Designing a nanobody against general transcription factor IIH subunit 5

The target is general transcription factor IIH subunit 5: MVNVLKGVLIECDPAMKQFLLYLDESNALGKKFIIQDIDDTHVFVIAELVNVLQERVGELMDQNAFSLTQK

The starting nanobody, numbered sequentially along its chain: QVQLVESGGGLVQAGGSLRLSCAASRRTSNIIIMAWFRQAPGKEREFVAKITWRGGSTTYGDSVKGRFTISRDKGKNTVYLQMDSLKPEDTAVYYCAAVLPDEDDDPGLGTLYWGQGTQVTVSS

Predicted starting complex, target first:
């Protein structure tokens, strides 16, 4: 049993948390990245994919924001 | 290195109370969060409660909300779980978890530690 795990603690709102769970479940990044699901606002993830997650989330949020402002 | 030591588990009748403790090894001053999870035989590990260390903000799993209270003593690096109105469904091994900053000075990197667990058994 591994009792010590390195990673990054992410604090986010519940909607973003559900999106992260979806990405992990669907293998959208090519591998599982969630080490420990904690609660609706916290999740502990592997460090090597944090930059990819930030870019992927930022791109999607920018696309949504861009779409909203075009109206 | 940080070690988490749980205590306070045992056998209790339904409706009763127990208080669990989890102490992090001395000299750890930078705890980010501490949390309790539990696992019953044949079931997946379930979130019970979390407390942020600096702010003391708490969250609870739906099955324990209103019956369990998480608290901390920052001076002792200890988190507590007060379990009231216990039910047979609360029978499980309870695990303490903590997230601390990584010792290697990488910004944003943390380390998740687990305790060995303490058995709680609630008889009807």
């Amino acid at each position: 049993m591994v009792n010590v795990l390195k990673g990054v603690l992410i604090e986010c709102d519940p909607a973003m948390k559900q999106f992260l769970l979806y990405l992990d479940e669907s293998n959208a990044l090519g591998k599982k990245f969630i080490i420990q699901d904690i609660d609706d606002t916290h999740v502990f993830v592997i460090a090597e994919l944090v930059n990819v997650l930030q870019e992927r989330v930022g791109e999607l949020m920018d696309q949504n924001a861009f779409s909203l402002t075009q109206k | 290195q940080v070690q988490l030591v749980e205590s306070g588990g045992g056998l209790v009748q339904a409706g009763g109370s127990l208080r669990l403790s989890c102490a992090a090894s001395r000299r750890t001053s930078n705890i980010i969060i501490m949390a309790w999870f539990r696992q019953a035989p044949g079931k997946e590990r379930e979130f019970v409660a979390k407390i942020t260390w600096r702010g003391g903000s708490t969250t609870y799993g739906d099955s324990v909300k209103g019956r369990f209270t998480i608290s901390r003593d920052k001076g002792k690096n200890t988190v507590y779980l007060q379990m009231d109105s216990l039910k047979p469904e609360d029978t499980a091994v309870y695990y303490c978890a903590a997230v601390l900053p990584d010792e290697d000075d990488d910004p944003g990197l943390g380390t998740l530690y687990w305790g060995q667990g303490t058995q709680v058994t609630v008889s009807s």

All structures and binding effects described here are computed, not measured.

Problem: What does glutamate in place of the binder's Tyr113, in CDR3, do to the starting design?

Solution: It is predicted to impair binding. Tyrosine rests against target Val4, whereas glutamate finds no lasting partner, and binder Leu112 and Trp114 lose contacts with target Leu5 and Asn3. A charged group probably suits this hydrophobic spot poorly.

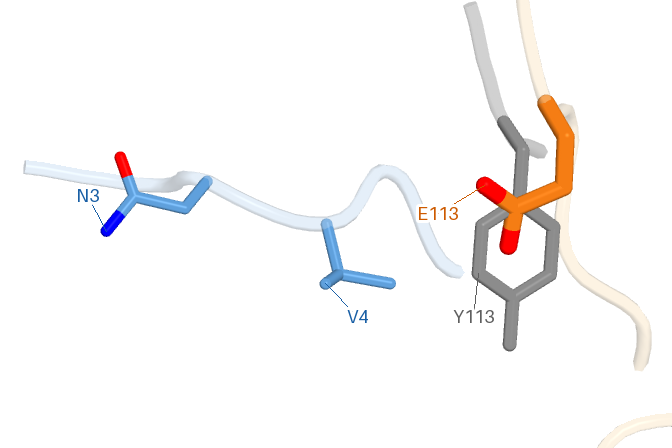
Glutamate (orange) in place of Tyr113 (gray), near target Asn3 and Val4 (blue). These views use one predicted model apiece and draw its polar contacts as dashes; the text goes by what most predictions agree on, which may be fewer bonds.

Problem: How does the binder fare with tyrosine in place of Ile33, valine in place of Thr111 and tryptophan in place of Leu112?

Solution: It underperforms badly in silico. Originally, CDR1's Ile33 meets target Leu9, Thr111 skims target residues 4 to 6, and Leu112 nestles against target Leu5, Gln36 and Phe44. No reliable binding pose emerges, so crowding by the larger rings is only a guess.

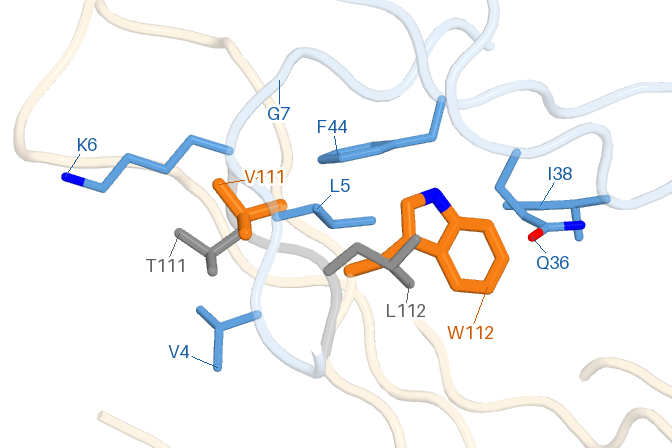
Tryptophan in place of Leu112 and valine in place of Thr111, overlaid on the earlier pose near target Leu5 and Phe44.

Problem: What about serine in place of binder Ile33?

Solution: Predicted affinity is far lower, again without a trustworthy pose. Small, polar serine presumably cannot supply isoleucine's hydrophobic contact with target Leu9.

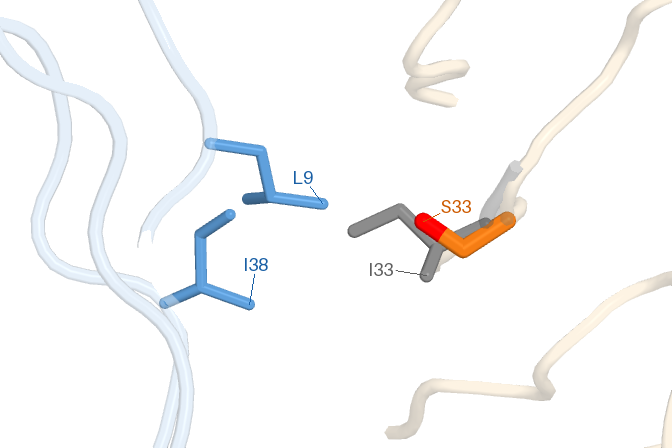
Serine in place of Ile33, overlaid on the earlier pose near target Leu9 and Ile38.

Problem: What happens with glutamine in place of binder Ile33, arginine in place of Thr111 and arginine in place of Tyr113?

Solution: The combination is expected to hurt greatly, and its pose is uncertain. Polar groups replace the side chains that cover target Leu9 and Val4, and the arginines may repel target Lys6, but no single edit can be blamed.

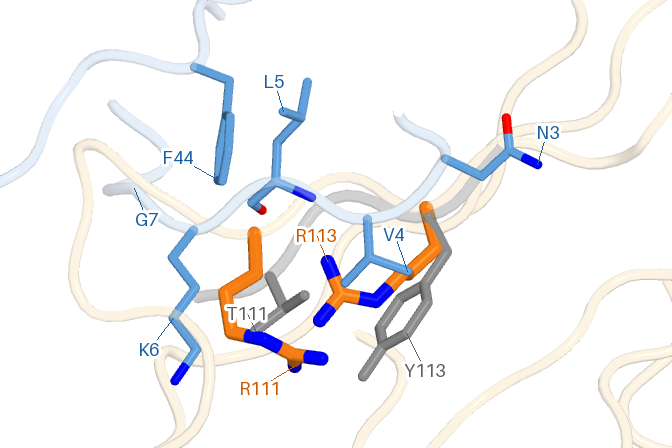
Arginines in place of Thr111 and Tyr113, overlaid on the earlier pose near target Val4 and Lys6.

Problem: Within the binder's CDR3, what follows from isoleucine in place of Val99, aspartate in place of Pro101 and threonine in place of Leu109?

Solution: This design outperforms the start in silico and becomes the running best, with all three edits carried forward. Ile99 keeps valine's contacts with target Leu9 and Phe44, perhaps filling the space better. Position 101 has no stable contact either way, and Thr109 only grazes target Gly7, which leucine pressed against. Binder Thr111 settles onto target Val4, while Leu112 lets go of target Leu5 and Lys50 loses its hydrogen bond to target His42. Which edit helps is unresolved.

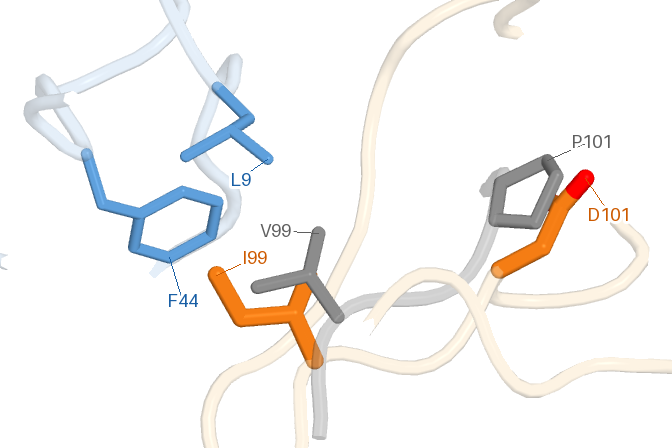
Isoleucine in place of Val99 and aspartate in place of Pro101, with target Leu9 and Phe44.

Problem: What does glutamine in place of binder Gly110 do?

Solution: It is predicted to improve binding and joins the running best. Glutamine keeps glycine's backbone hydrogen bond with target Gly7 and adds a bond to the backbone of target Leu9, plausibly securing CDR3 along that strand. The binder's Lys50 and Leu112 regain their bonds to target His42 and Leu5, although Thr111 eases off target Val4.

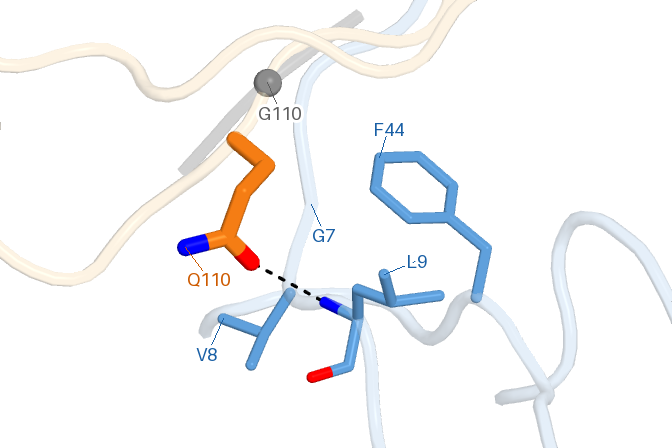
Glutamine in place of Gly110, beside target Gly7, Val8 and Leu9.

Problem: How does leucine in place of binder Ile99 compare?

Solution: Predicted affinity is much lower. Leucine still lies against target Leu9 and Phe44, but binder Lys50 and Thr59 lose hydrogen bonds to target His42 and Asp39. Isoleucine and valine both branch close to the backbone, so leucine's different shape may shift the binder.

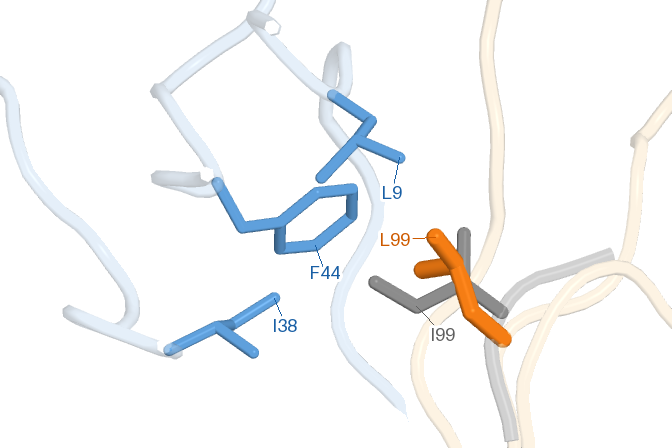
Leucine in place of Ile99, near target Leu9, Ile38 and Phe44.

Problem: What is the effect of tyrosine in place of binder Thr111?

Solution: It is expected to hurt. The ring leans on target Val4 and Lys6, which threonine only brushes, while binder Trp114 loses its packing against target Asn3. Added contact here may come at a neighbor's expense.

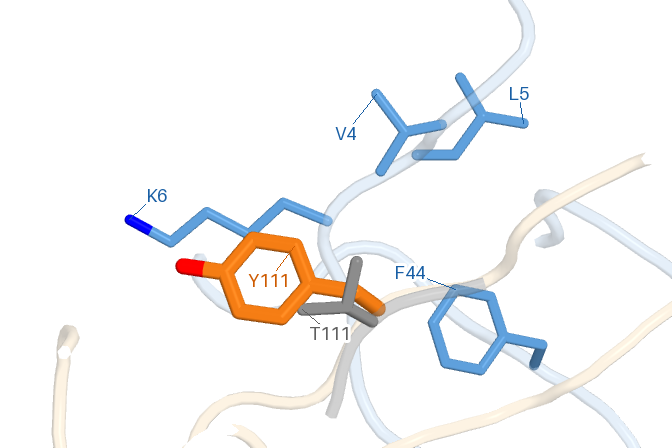
Tyrosine in place of Thr111, near target Val4 and Lys6.

Problem: What about serine in place of binder Thr109?

Solution: The design underperforms the running best in silico. Threonine lightly touches target Gly7, Val8 and Ala47, while serine skims Lys6 and Gly7. The missing methyl group may matter, but such faint contacts explain little.

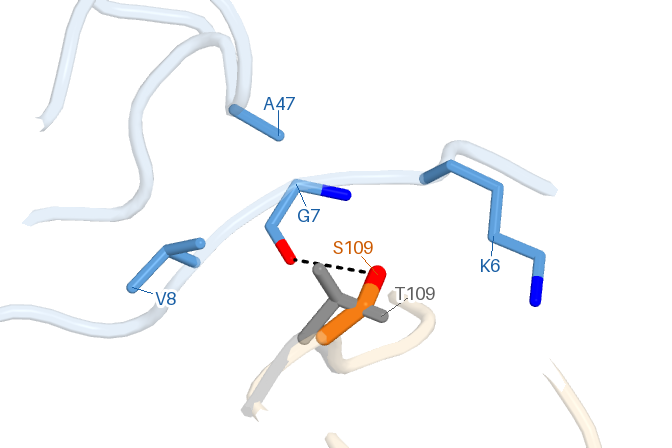
Serine in place of Thr109, near target Gly7, Val8 and Ala47.

Problem: How does the binder respond to isoleucine in place of Leu112?

Solution: The edit is predicted to impair binding severely. Isoleucine keeps target Phe44 and reaches Gln36, but gives up both the packing and the backbone hydrogen bond with Leu5. Binder Trp114 also detaches from target Asn3, suggesting that this branching disrupts the backbone pairing between the chains.

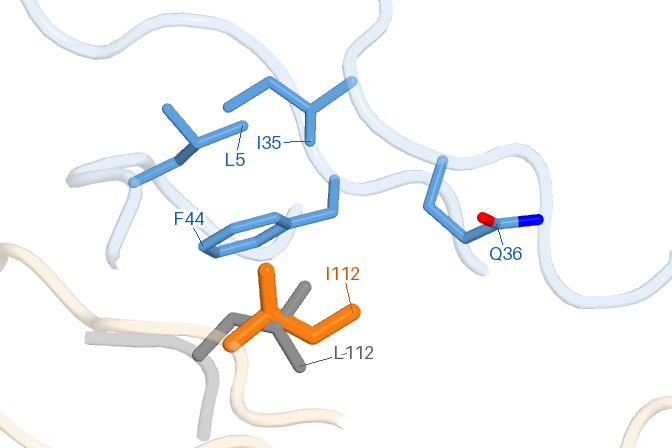
Isoleucine in place of Leu112, near target Leu5, Gln36 and Phe44.

Problem: In the binder's CDR2, what does tyrosine in place of Lys50 do?

Solution: Predicted affinity is far lower. Tyrosine also hydrogen-bonds to target His42, but being neutral it cannot form lysine's salt bridge with target Asp39. Binder Thr59 loses its bond to Asp39 too, so the positive charge appears to anchor this patch.

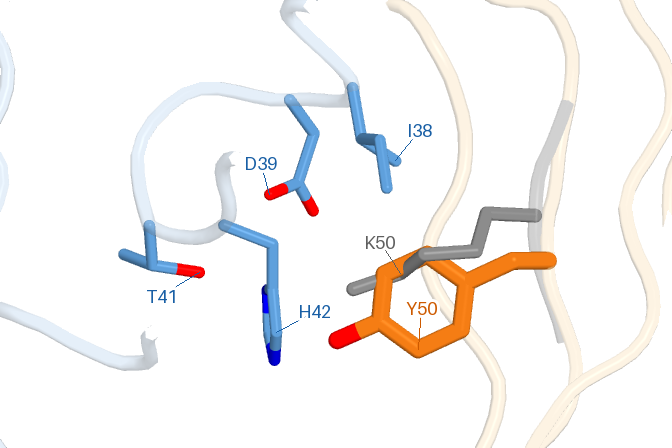
Tyrosine in place of Lys50, near target Asp39 and His42.

Problem: What comes of serine in place of binder Lys50, tyrosine in place of Ile99 and arginine in place of Tyr113?

Solution: Together they are expected to hurt substantially. Tyr99 adds contact with target Ile38, and Arg113 still lies on target Val4. Ser50 hydrogen-bonds to target Asp39 but forfeits the salt bridge and the bond to His42. That loss is a plausible cause, though the edits are not separated.

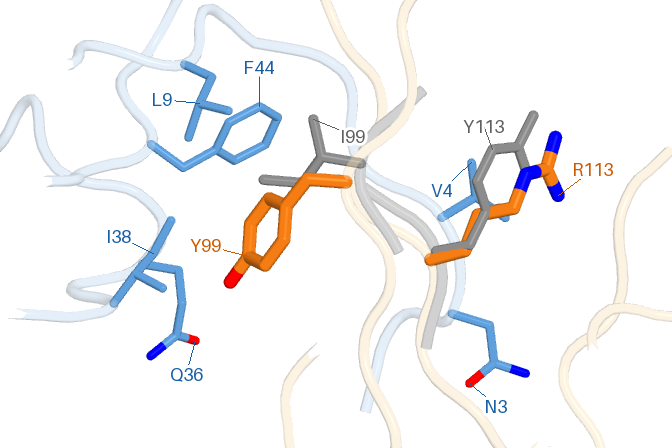
Tyrosine in place of Ile99 and arginine in place of Tyr113, near target Val4, Leu9 and Ile38.

Problem: What happens with glutamate in place of binder Gln110?

Solution: Predicted affinity is about the same, and glutamine stays. Glutamate preserves the hydrogen bonds to the backbone of target Gly7 and Leu9, so reach and bonding ability seem to count more than charge.

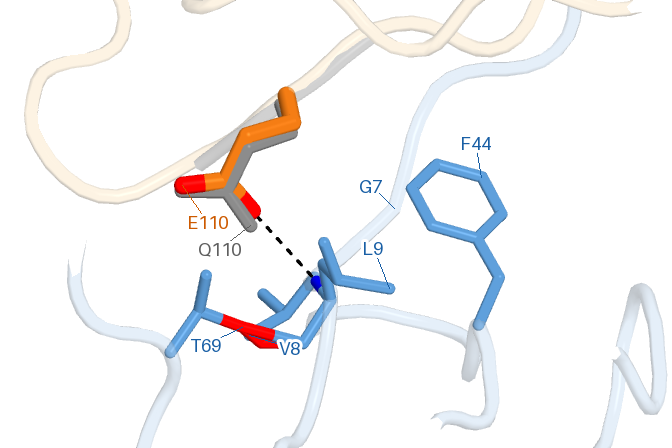
Glutamate in place of Gln110, beside target Gly7 and Leu9.

Problem: How does the binder do with threonine in place of Asp106, asparagine in place of Thr109 and isoleucine in place of Thr111?

Solution: It underperforms in silico. Position 106 loses a faint touch with target Lys6, Asn109 remains peripheral, and Ile111 presses onto target Val4. Meanwhile, the bonds from binder Leu112 to target Leu5 and from Lys50 to target His42 disappear, possibly outweighing the added packing.

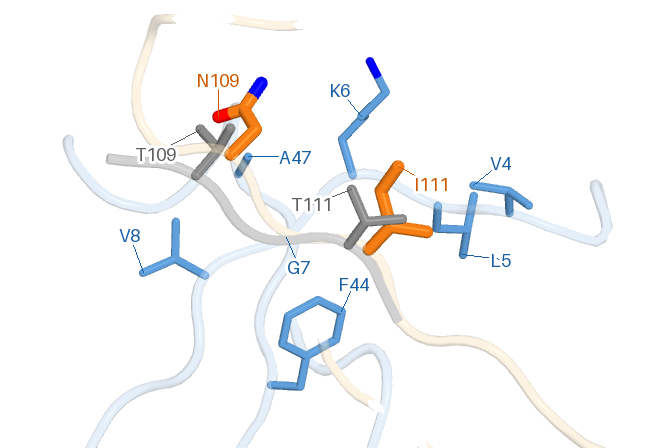
Isoleucine in place of Thr111 and asparagine in place of Thr109, near target Val4, Gly7 and Ala47.

Problem: What does threonine in place of binder Asp106 do alone?

Solution: Predicted binding is essentially unchanged, and aspartate stays. Its glancing contact with target Lys6 appears dispensable, which points to positions 109 and 111 for the previous design's decline.

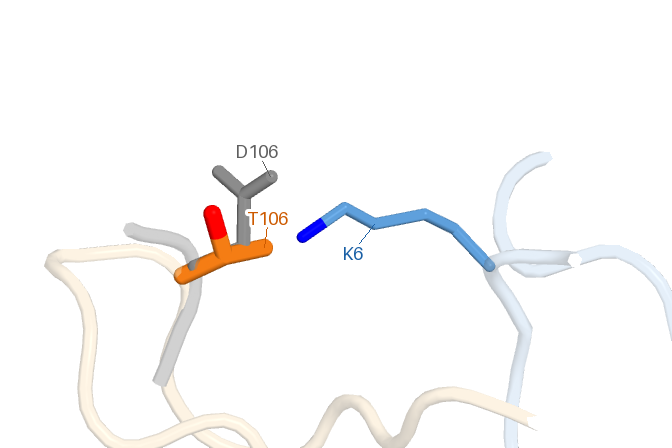
Threonine in place of Asp106, near target Lys6.

Problem: What follows from threonine in place of binder Ile33, isoleucine in place of Leu112 and leucine in place of Tyr113?

Solution: The set is predicted to impair binding sharply. Thr33 loses isoleucine's light contact with target Leu9 and Ile38, Leu113 hardly reaches target Val4, and Ile112 again abandons target Leu5. The edit at 112 could suffice, given its large effect alone.

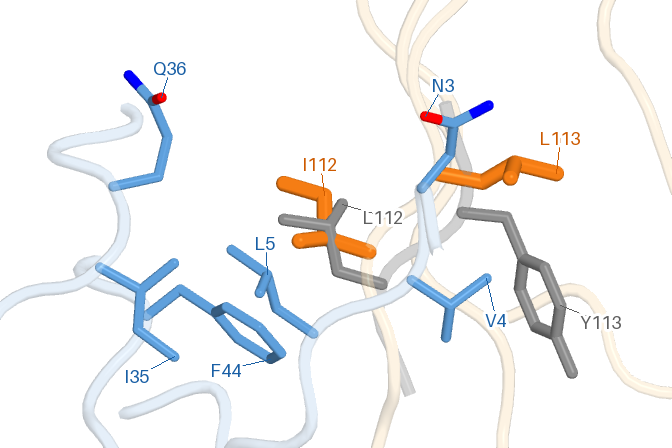
Isoleucine in place of Leu112 and leucine in place of Tyr113, near target Val4, Leu5 and Phe44.

Problem: In the binder's CDR1, what about valine in place of Ile32?

Solution: It is expected to hurt. Both side chains merely graze target Leu9, so local contacts offer no explanation. Farther away, binder Leu112 and Trp114 lose contacts with target Leu5 and Asn3.

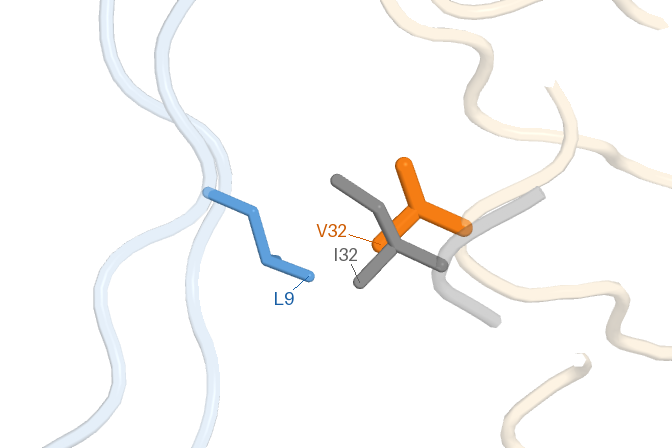
Valine in place of Ile32, near target Leu9.

Problem: What results from isoleucine in place of binder Thr111, phenylalanine in place of Leu112 and aspartate in place of Tyr113?

Solution: Predicted affinity is much lower. Ile111 takes up contact with target Val4 as Asp113 loses it, and Phe112 trades target Leu5 for Gln36. Hydrogen bonds to target Asp39 and His42 also vanish, suggesting a wider shift that cannot be assigned to one edit.

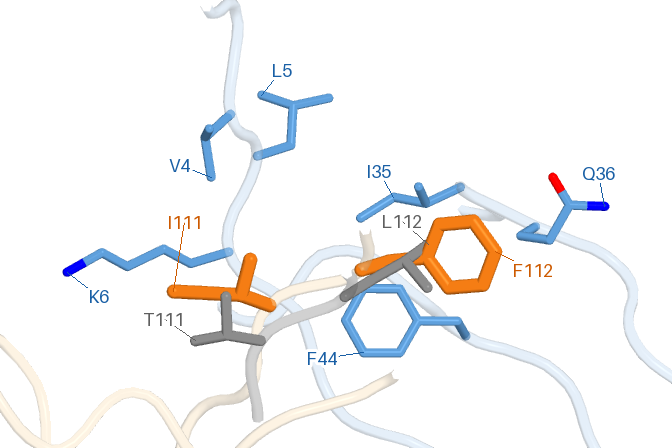
Phenylalanine in place of Leu112 and isoleucine in place of Thr111, near target Val4, Leu5 and Gln36.

The best design overall carries Ile99, Asp101, Thr109 and Gln110, and it far outperforms the start in silico, with a confidently modelled interface: QVQLVESGGGLVQAGGSLRLSCAASRRTSNIIIMAWFRQAPGKEREFVAKITWRGGSTTYGDSVKGRFTISRDKGKNTVYLQMDSLKPEDTAVYYCAAILDDEDDDPGTQTLYWGQGTQVTVSS

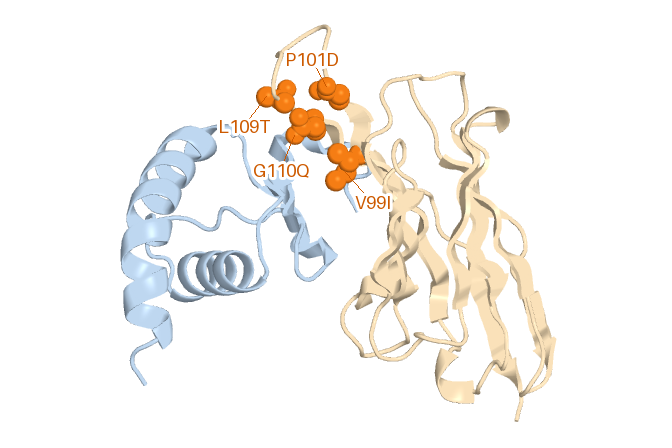
The final complex, with the target pale blue, the binder pale orange and side chains that differ from the start as orange spheres.

The predictions favor a binder whose CDR3 pairs with the target's N-terminal stretch, with backbone bonds from positions 110, 112 and 114 to target Gly7, Leu5 and Asn3. They favor glutamine or glutamate at 110 to reach the backbone of target Leu9, leucine at 112 against target Leu5 and Phe44, and tyrosine at 113 over target Val4. Isoleucine suits the target's Leu9 and Phe44 from position 99, and is also worth keeping at 32 and 33, as is threonine at 109 and 111.

The modelled interface also pairs opposite charges: binder Lys50, supported by Thr59, meets target Asp39, while binder Asp102 and Asp105 meet target Lys6. Framework residues Phe37, Arg45 and Phe47, never varied here, engage target Gln36, Ile38 and Asp39. The predictions argue against removing the charge at 50, putting polar residues at 33 or acidic ones at 113, and adding bulk at 111. Even exchanging leucine and isoleucine at 99 or 112 is expected to be costly.